User: The target is bacterial ferrous iron transport protein A: MENEAGEKRMPLTRLPEKKRAKVVEITGGAHLRDKLMGMGVYAGRELLKLSCIGLRGPVVVKTGRSVVAIGYGMAGKITVEAL

The starting antibody Fv is: VH: QVQLQQSGPRLVRPSQTLSLTCAISGDSSSEGFYLVSWIRQSPSRGLEWLGRTISHFLGVNDYAVSVKSRITVNPDTSRNQFTLQLNSVTPEDTALYYCARELTVNRFLFLAYWGQGTLVTVSS VL: QSALTQPASVSGSPGQSITISCTGTSSDGGRLGGVSWYQQHPDKAPKVLLYDVSKRPSGVSSRFSGSKSGNTASLTISGLQAEDQADYHCSSQGSNNRYVFGGGTKLTVL

Structure prediction before any mutation:
Amino acid sequence: MENEAGEKRMPLTRLPEKKRAKVVEITGGAHLRDKLMGMGVYAGRELLKLSCIGLRGPVVVKTGRSVVAIGYGMAGKITVEAL
Amino acid sequence: QVQLQQSGPRLVRPSQTLSLTCAISGDSSSEGFYLVSWIRQSPSRGLEWLGRTISHFLGVNDYAVSVKSRITVNPDTSRNQFTLQLNSVTPEDTALYYCARELTVNRFLFLAYWGQGTLVTVSS
Amino acid sequence: QSALTQPASVSGSPGQSITISCTGTSSDGGRLGGVSWYQQHPDKAPKVLLYDVSKRPSGVSSRFSGSKSGNTASLTISGLQAEDQADYHCSSQGSNNRYVFGGGTKLTVL
């Protein structure tokens, strides 16, 4: 668990760029989880954070060979564990 | 070297749609995606950012408020191309249009590589 | 239309230093934290000189430097050369990641 405070579990928005992580949980209800599932983002999925676009822009991740941009609000509801 | 090559018609009639294409060549994206913005320039308005898109699927587009209702920027990642469409144009849309690849470093964005520009005249 | 204010023109002699200012008209001071500068020669596309106030991309001469104080950013060109004669544009990245550009400054090298 790694962030500015040394925690390994954190929102995706706080994961350092170029860091691999595993999705731990998605909060915000079933509708949000279904939407993220359709994007290939679900509990247990390994992802690589490529970038956060600007200060509060989309978070770009790689899941397998796919590249996905996740809105800042949705990314804040995805808890990951740094690998 | 990253190069952006623009194409599209240079004369468009009022009320029609302006459509421009930007093709990216050179270095492949080491980030696994491209950020592409469109900017226009006119003597009366200077440089004006119009919008951005991300090269891969599920990108989140962002558009300037002044054109949000009329603009679409679409990626074609299979051909490494990006298209600007601006609907319902008027003579006020006459400008030199640029595409540019953005880079983000520590969350700061800048327009790192620019296309050659396309002068579009909107006139009957 | 929030615009950044730049002087319309500046001039200098070869070898001198000149400074171009860029002042925000918005009270959102955090937005000037992402200031970029672009050089544009006649009939050419703009070329980035600086981002994040003072950082130079690879290949940009160290003669170009930047700073920010309060709501005003500055581009300084030291050792002025004839090829520096161009238009210079500042831009600010707002918290919504949308660019706002200044009106541009024409630099004449005398």

Expert: All structures and binding changes here are computed predictions, unconfirmed by measurement.

User: With each chain numbered sequentially, the first candidate is heavy-chain Leu58 to Ile, in CDR-H2. The leucine rests against target Met39. Is predicted binding tighter, looser or the same?

Expert: The same. Isoleucine keeps no steady contact, suggesting that touching Met39 adds little in this pose. Leucine stays.

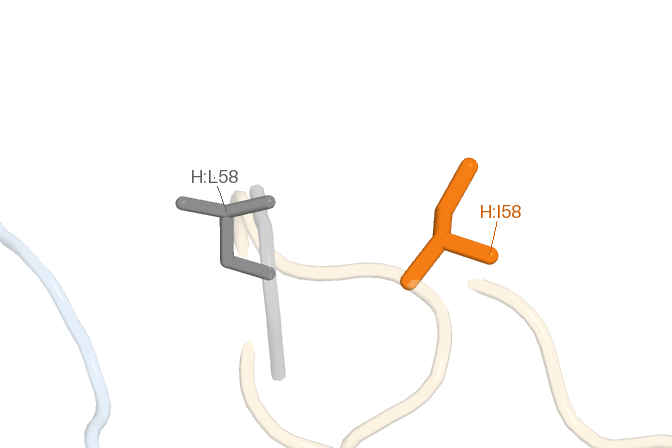
Heavy-chain Leu58 to Ile, with the old binder overlaid on the new pose, old side chain gray and new orange; target residues, blue elsewhere, are too distant to draw. The close-ups each come from a single predicted structure, whose polar contacts are dashed; the text follows the consensus of the predictions, so the two can differ.

User: Light-chain Gln93, in CDR-L3, grazes target Gly54 and Leu55. Evaluate Gln93 to Gly: a better, worse or equivalent predicted binder?

Expert: Equivalent, so glutamine stays. Glycine makes no lasting contact, and light-chain Asn97 loses its hold on target Gly54 and Leu55, apparently at little cost.

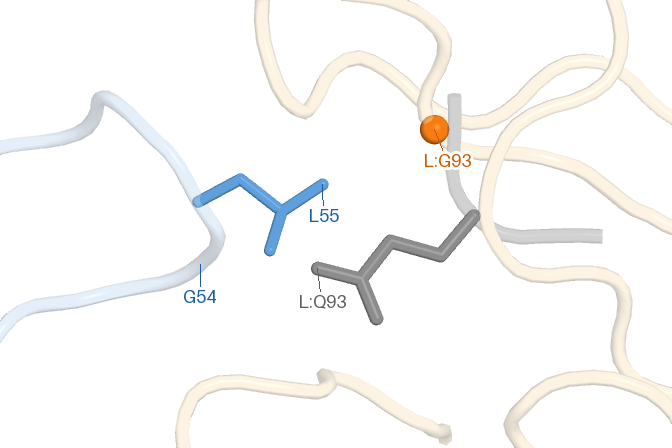
Light-chain Gln93 to Gly, beside target Gly54 and Leu55.

User: Heavy-chain Ile54, in CDR-H2, lightly touches target Ile53, Val60 and Ala69. Is Ile54 to Val predicted to bind more tightly than the best design so far?

Expert: No, just as tightly. The shorter valine gives up contacts that were probably marginal anyway. Isoleucine stays.

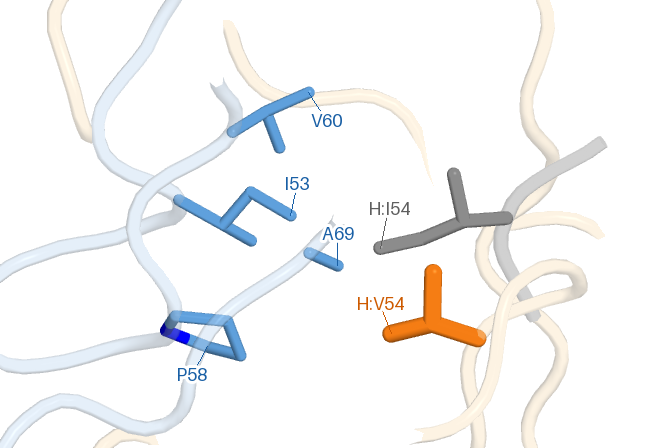
Heavy-chain Ile54 to Val, with target Ile53, Pro58, Val60 and Ala69.

User: Heavy-chain Thr104, in CDR-H3, skims target Ser51, Cys52 and Gly54. How does Thr104 to Asn change predicted affinity?

Expert: It probably raises it. Asparagine hydrogen-bonds to target Ser51 and the backbone of Cys52 and Gly54, and packs against Ile53. Its amide reaches farther than threonine's hydroxyl and can both donate and accept hydrogen bonds, which likely suits this exposed backbone. The mutation is carried forward.

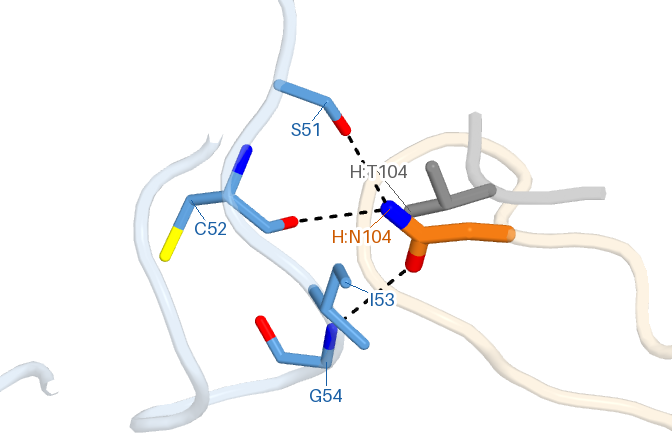
Heavy-chain Thr104 to Asn, with target Ser51, Cys52, Ile53 and Gly54.

User: Heavy-chain Gly32, in CDR-H1, has no stable target contact. After Gly32 to Asp, how well is the antibody expected to bind?

Expert: About as well as before. Aspartate forms a salt bridge with target Lys62, and both it and heavy-chain Phe33 meet target Leu50. The cost of stripping water from the charges may cancel the gain. Glycine stays.

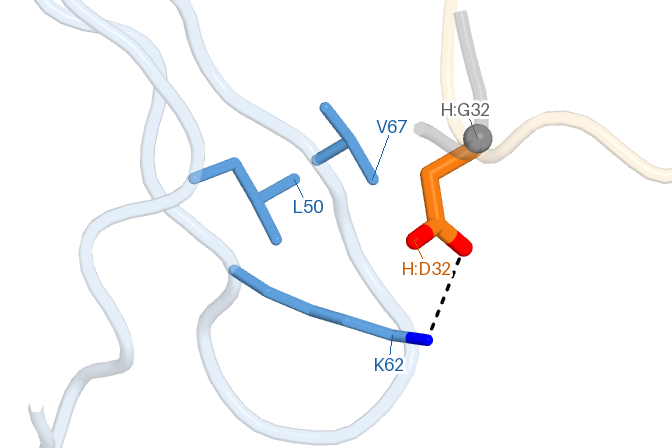
Heavy-chain Gly32 to Asp, with target Leu50, Lys62 and Val67.

User: Light-chain Ser95, in CDR-L3, just reaches target Arg56. Give a verdict on Ser95 to Gly: tighter, looser or the same predicted binding?

Expert: The same. Glycine brushes target Leu55, which heavy-chain Arg107 now also contacts. The serine hydroxyl seems dispensable, but the mutation is not kept.

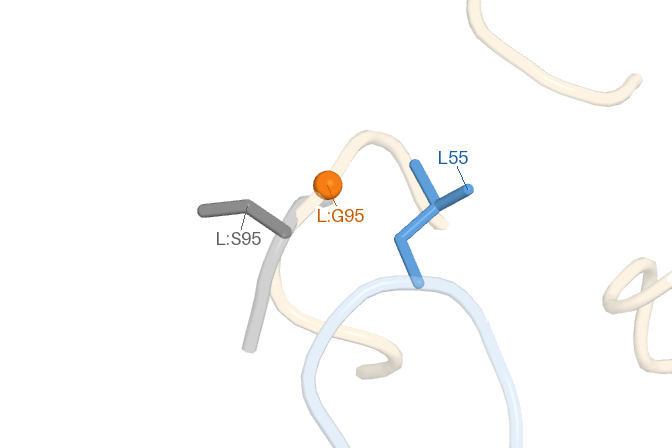
Light-chain Ser95 to Gly, near target Leu55.

User: Heavy-chain Arg107, in CDR-H3, lies against target Cys52 and Gly54. Does Arg107 to Asn make a better, worse or equivalent binder?

Expert: Equivalent, by prediction. Asparagine hydrogen-bonds to the backbone of both residues and still touches Gly54, perhaps making up for arginine's lost bulk. Arginine stays.

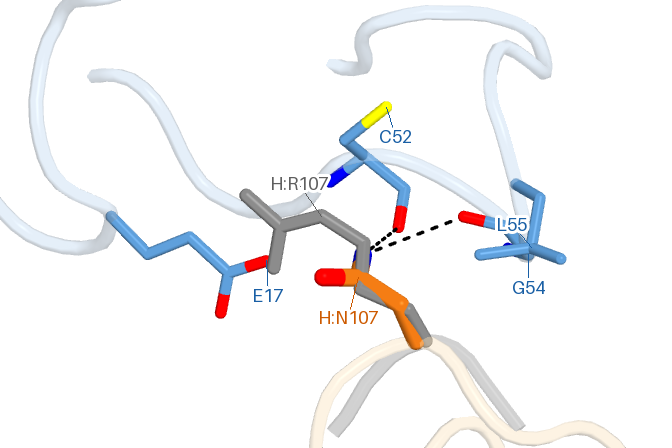
Heavy-chain Arg107 to Asn, with target Glu17, Cys52, Gly54 and Leu55.

User: Heavy-chain Val60, in CDR-H2, sits against target Pro58 and Ala69. Does Val60 to Ala tighten modelled binding?

Expert: No, it is about as tight. Alanine only grazes Ala69, and heavy-chain Ile54 leaves Pro58. New packing between heavy-chain Phe33 and target Leu50 may compensate. Valine stays.

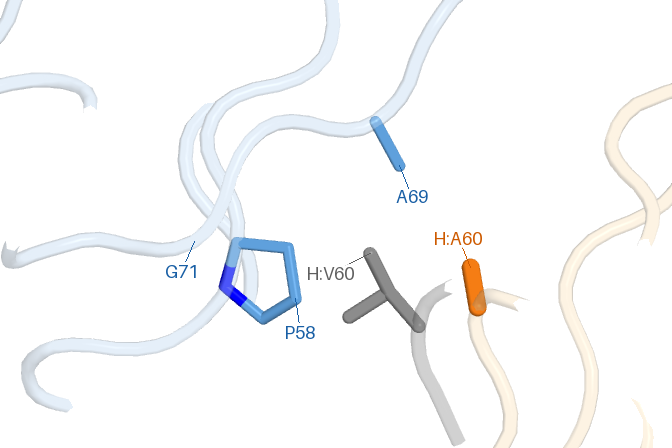
Heavy-chain Val60 to Ala, with target Pro58, Ala69 and Gly71.

User: Back at light-chain Ser95, with its faint contact to target Arg56, how does Ser95 to Asp change computed affinity?

Expert: It probably leaves it unchanged. Aspartate skims target Leu55 and Arg56 without forming a salt bridge, so this position seems peripheral. Heavy-chain Arg107 gains hydrogen bonds to the backbone of target Gly54 and Leu55, with no evident benefit. Serine stays.

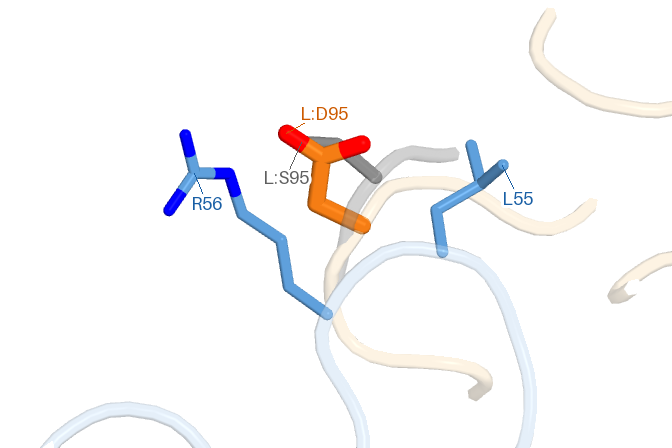
Light-chain Ser95 to Asp, near target Leu55 and Arg56.

User: Heavy-chain His56, in CDR-H2, makes no consistent target contact. After His56 to Lys, how well is the candidate predicted to bind?

Expert: Probably better than before, making it the best design so far. The Lys56 backbone hydrogen-bonds to that of target Ala69. Heavy-chain Phe57 moves from target Val68 to Pro58, and heavy-chain Leu58 gains target Lys35 and Leu36, while heavy-chain Val60 loses its packing. Lysine forms no salt bridge, so its flexibility may be what lets the loop settle against the target strand.

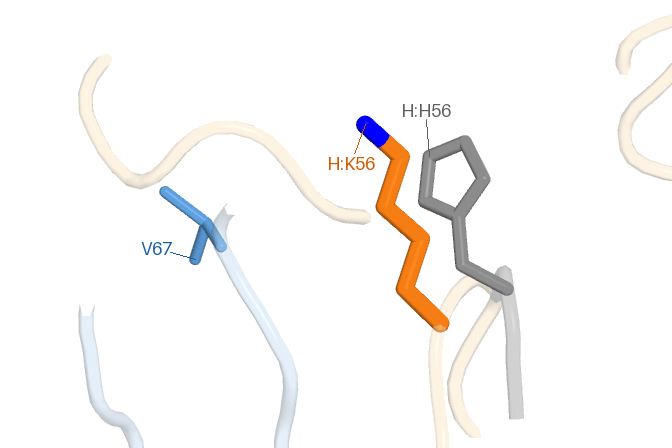
Heavy-chain His56 to Lys, near target Val67, with the old binder overlaid on the new pose.

User: Heavy-chain Asn104 now bonds to the backbone of target Cys52 and Gly54 and touches Ile53. With Asn104 to Asp, is predicted binding tighter, looser or the same?

Expert: Looser. Only the Gly54 hydrogen bond survives. Aspartate has nearly the same shape but is charged and lacks a side-chain donor, so the neutral amide is probably what matters. Asparagine stays.

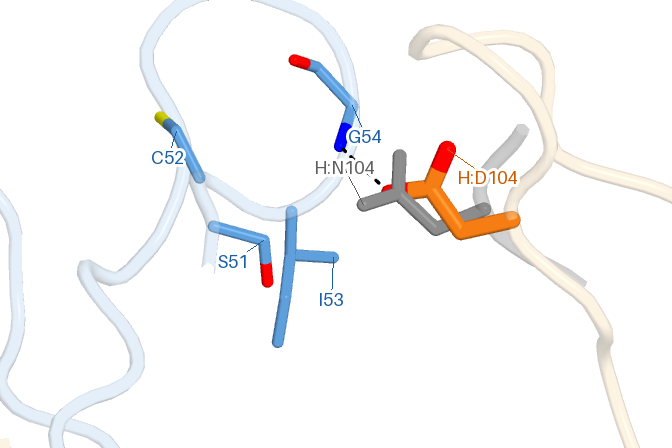
Heavy-chain Asn104 to Asp, with target Ser51, Cys52, Ile53 and Gly54.

User: Heavy-chain Lys56 pairs backbone to backbone with target Ala69. Evaluate Lys56 to Phe: a better, worse or equivalent predicted binder?

Expert: Worse. The pose shifts, phenylalanine finds no steady contact, and heavy-chain Phe57 and Leu58 lose the packing they gained with lysine. Neither histidine nor phenylalanine makes the Ala69 bond, suggesting that a ring here hinders the loop's fit. Lysine stays.

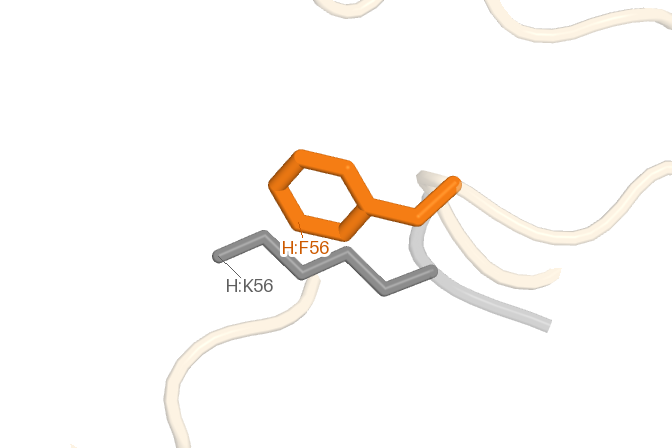
Heavy-chain Lys56 to Phe, with the old binder overlaid on the new pose and no target residue in range.

User: Heavy-chain Leu58 now nestles among target Lys35, Leu36, Met39 and Met74, with backbone hydrogen bonds to Ala69 and Gly71. Is Leu58 to Gly predicted to bind more tightly?

Expert: No, less tightly. Glycine holds none of these contacts, and heavy-chain Lys56 loses its bond to Ala69. Leucine probably anchors the loop in this largely hydrophobic patch, and it stays. The tolerated isoleucine kept similar bulk and came before the loop rearranged.

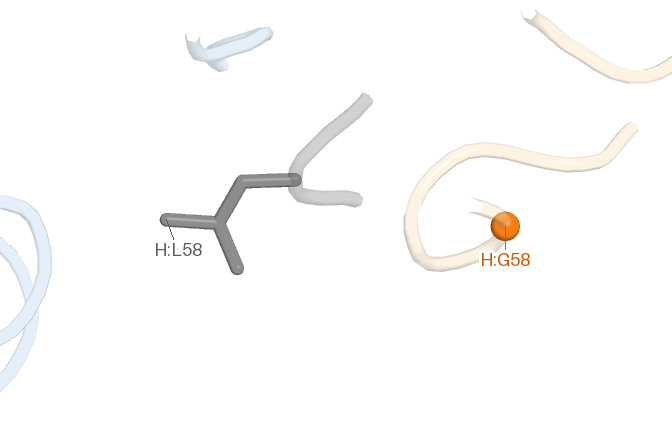
Heavy-chain Leu58 to Gly, with the old binder overlaid on the new pose and no target residue in range.

User: Heavy-chain Phe57, in CDR-H2, covers target Pro58, Ala69 and Gly71. How does Phe57 to Arg change predicted affinity?

Expert: It probably lowers it. Arginine finds no stable partner, and heavy-chain Ile54, Lys56 and Leu58 all lose contacts. A charged side chain is likely a poor substitute for a flat ring on this nonpolar surface. Phenylalanine stays.

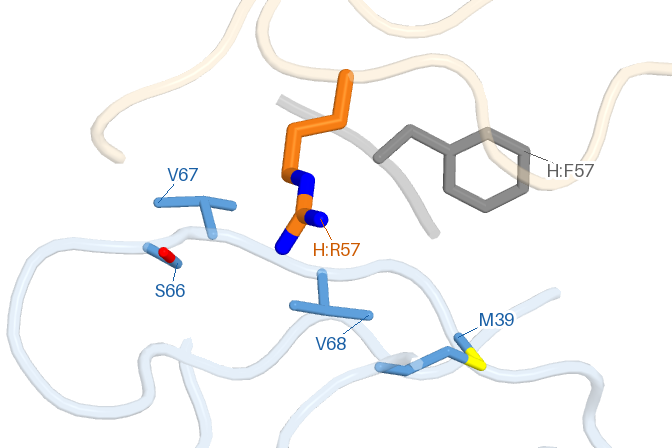
Heavy-chain Phe57 to Arg, near target Met39, Ser66, Val67 and Val68, with the old binder overlaid on the new pose.

User: Heavy-chain Gly59, in the same loop, brushes target Gly71 and Met74. After Gly59 to Gln, how well is the antibody expected to bind?

Expert: Probably less well. The pose shifts, glutamine only grazes target Ala69, and the loop loses its Pro58 packing and the bond from heavy-chain Lys56. Glycine may allow a turn or close approach that glutamine cannot, and it stays.

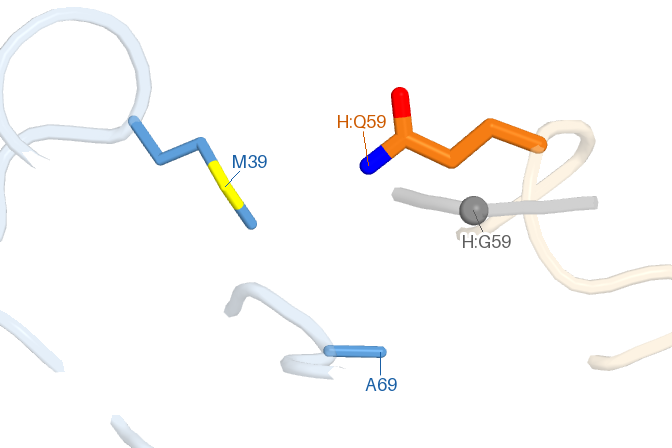
Heavy-chain Gly59 to Gln, near target Met39 and Ala69, with the old binder overlaid on the new pose.

User: Heavy-chain Arg107 now forms a salt bridge with target Glu17 while touching Cys52 and Gly54. What is the verdict on Arg107 to Leu: tighter, looser or the same?

Expert: Predicted binding is far looser. Leucine packs against target Cys52, Gly54 and Leu55, but the salt bridge goes, and CDR-H2 loses contacts with target Lys35, Pro58 and Ala69. Since asparagine was tolerated in an earlier design, the position may need polarity more than charge itself. Arginine stays.

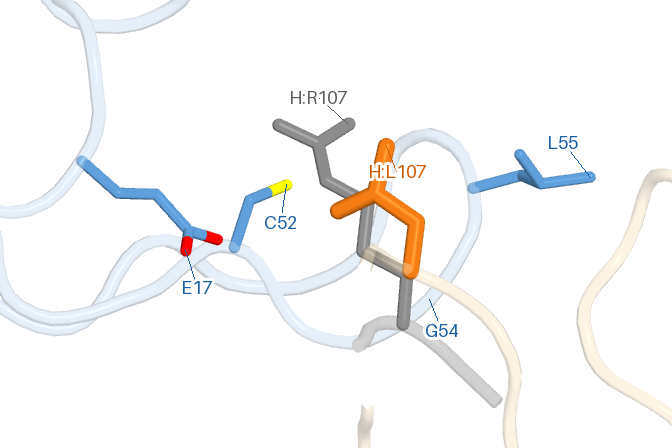
Heavy-chain Arg107 to Leu, with target Glu17, Cys52, Gly54 and Leu55.

User: Heavy-chain Phe33, in CDR-H1, rests on target Ile53, Val60 and Val67. Evaluate Phe33 to Ile: a better, worse or equivalent predicted binder?

Expert: Better, and the mutation is kept. Isoleucine sits against target Val67 and Val68, while heavy-chain Glu31 gains packing with target Leu50. The compact, branched side chain may fit this strand more comfortably, though the contacts alone do not settle why.

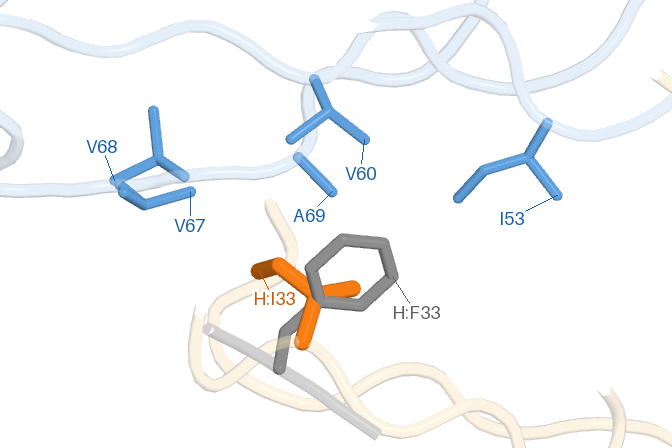
Heavy-chain Phe33 to Ile, with target Ile53, Val60, Val67, Val68 and Ala69.

User: Heavy-chain Tyr34, in CDR-H1, has no persistent target contact. Is Tyr34 to Glu predicted to bind more tightly than the best design so far?

Expert: No, far less tightly. Glutamate has no steady contact either, so the interface contacts do not explain this. Tyrosine may support the antibody's own loop structure, and it stays.

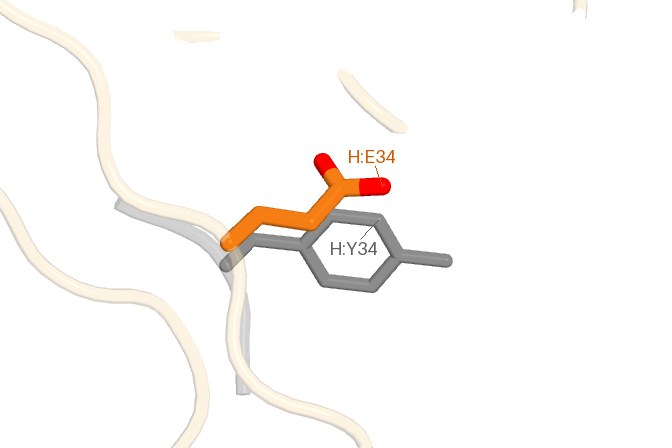
Heavy-chain Tyr34 to Glu, with no target residue close enough to draw.

User: Which design is best overall, and what does this target want from a binder?

Expert: The best combines heavy-chain Thr104 to Asn, His56 to Lys and Phe33 to Ile, and is predicted to bind far better than the start: VH: QVQLQQSGPRLVRPSQTLSLTCAISGDSSSEGIYLVSWIRQSPSRGLEWLGRTISKFLGVNDYAVSVKSRITVNPDTSRNQFTLQLNSVTPEDTALYYCARELNVNRFLFLAYWGQGTLVTVSS VL: QSALTQPASVSGSPGQSITISCTGTSSDGGRLGGVSWYQQHPDKAPKVLLYDVSKRPSGVSSRFSGSKSGNTASLTISGLQAEDQADYHCSSQGSNNRYVFGGGTKLTVL

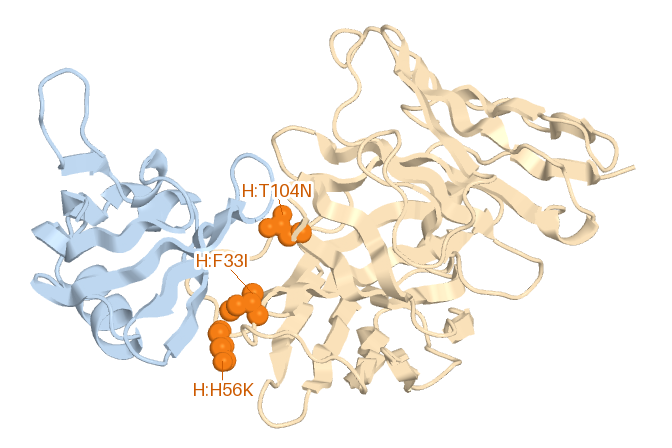
The final complex, target pale blue and binder pale orange, with side chains that differ from the start as orange spheres.

The predictions favor hydrogen bonds to the target's backbone, surrounded by nonpolar packing. Around target Cys52 to Leu55, that means a neutral amide at heavy-chain 104 and a polar residue at heavy-chain 107, where arginine also reaches target Glu17. Light-chain Asn97 and heavy-chain Leu35 and Leu109 contact this stretch too, though no candidate varies them.

Along target Ala69 to Gly71, they favor a heavy-chain loop with flexible Lys56, aromatic Phe57 and small Gly59, plus hydrophobic Leu58 reaching the target's helices. Heavy-chain 33 does better with isoleucine than with phenylalanine.

In the heavy chain, they disfavor a ring at 56, arginine at 57, glycine at 58, glutamine at 59, leucine at 107 and an acid at 104 or 34, even though position 34 has no steady contact with the target.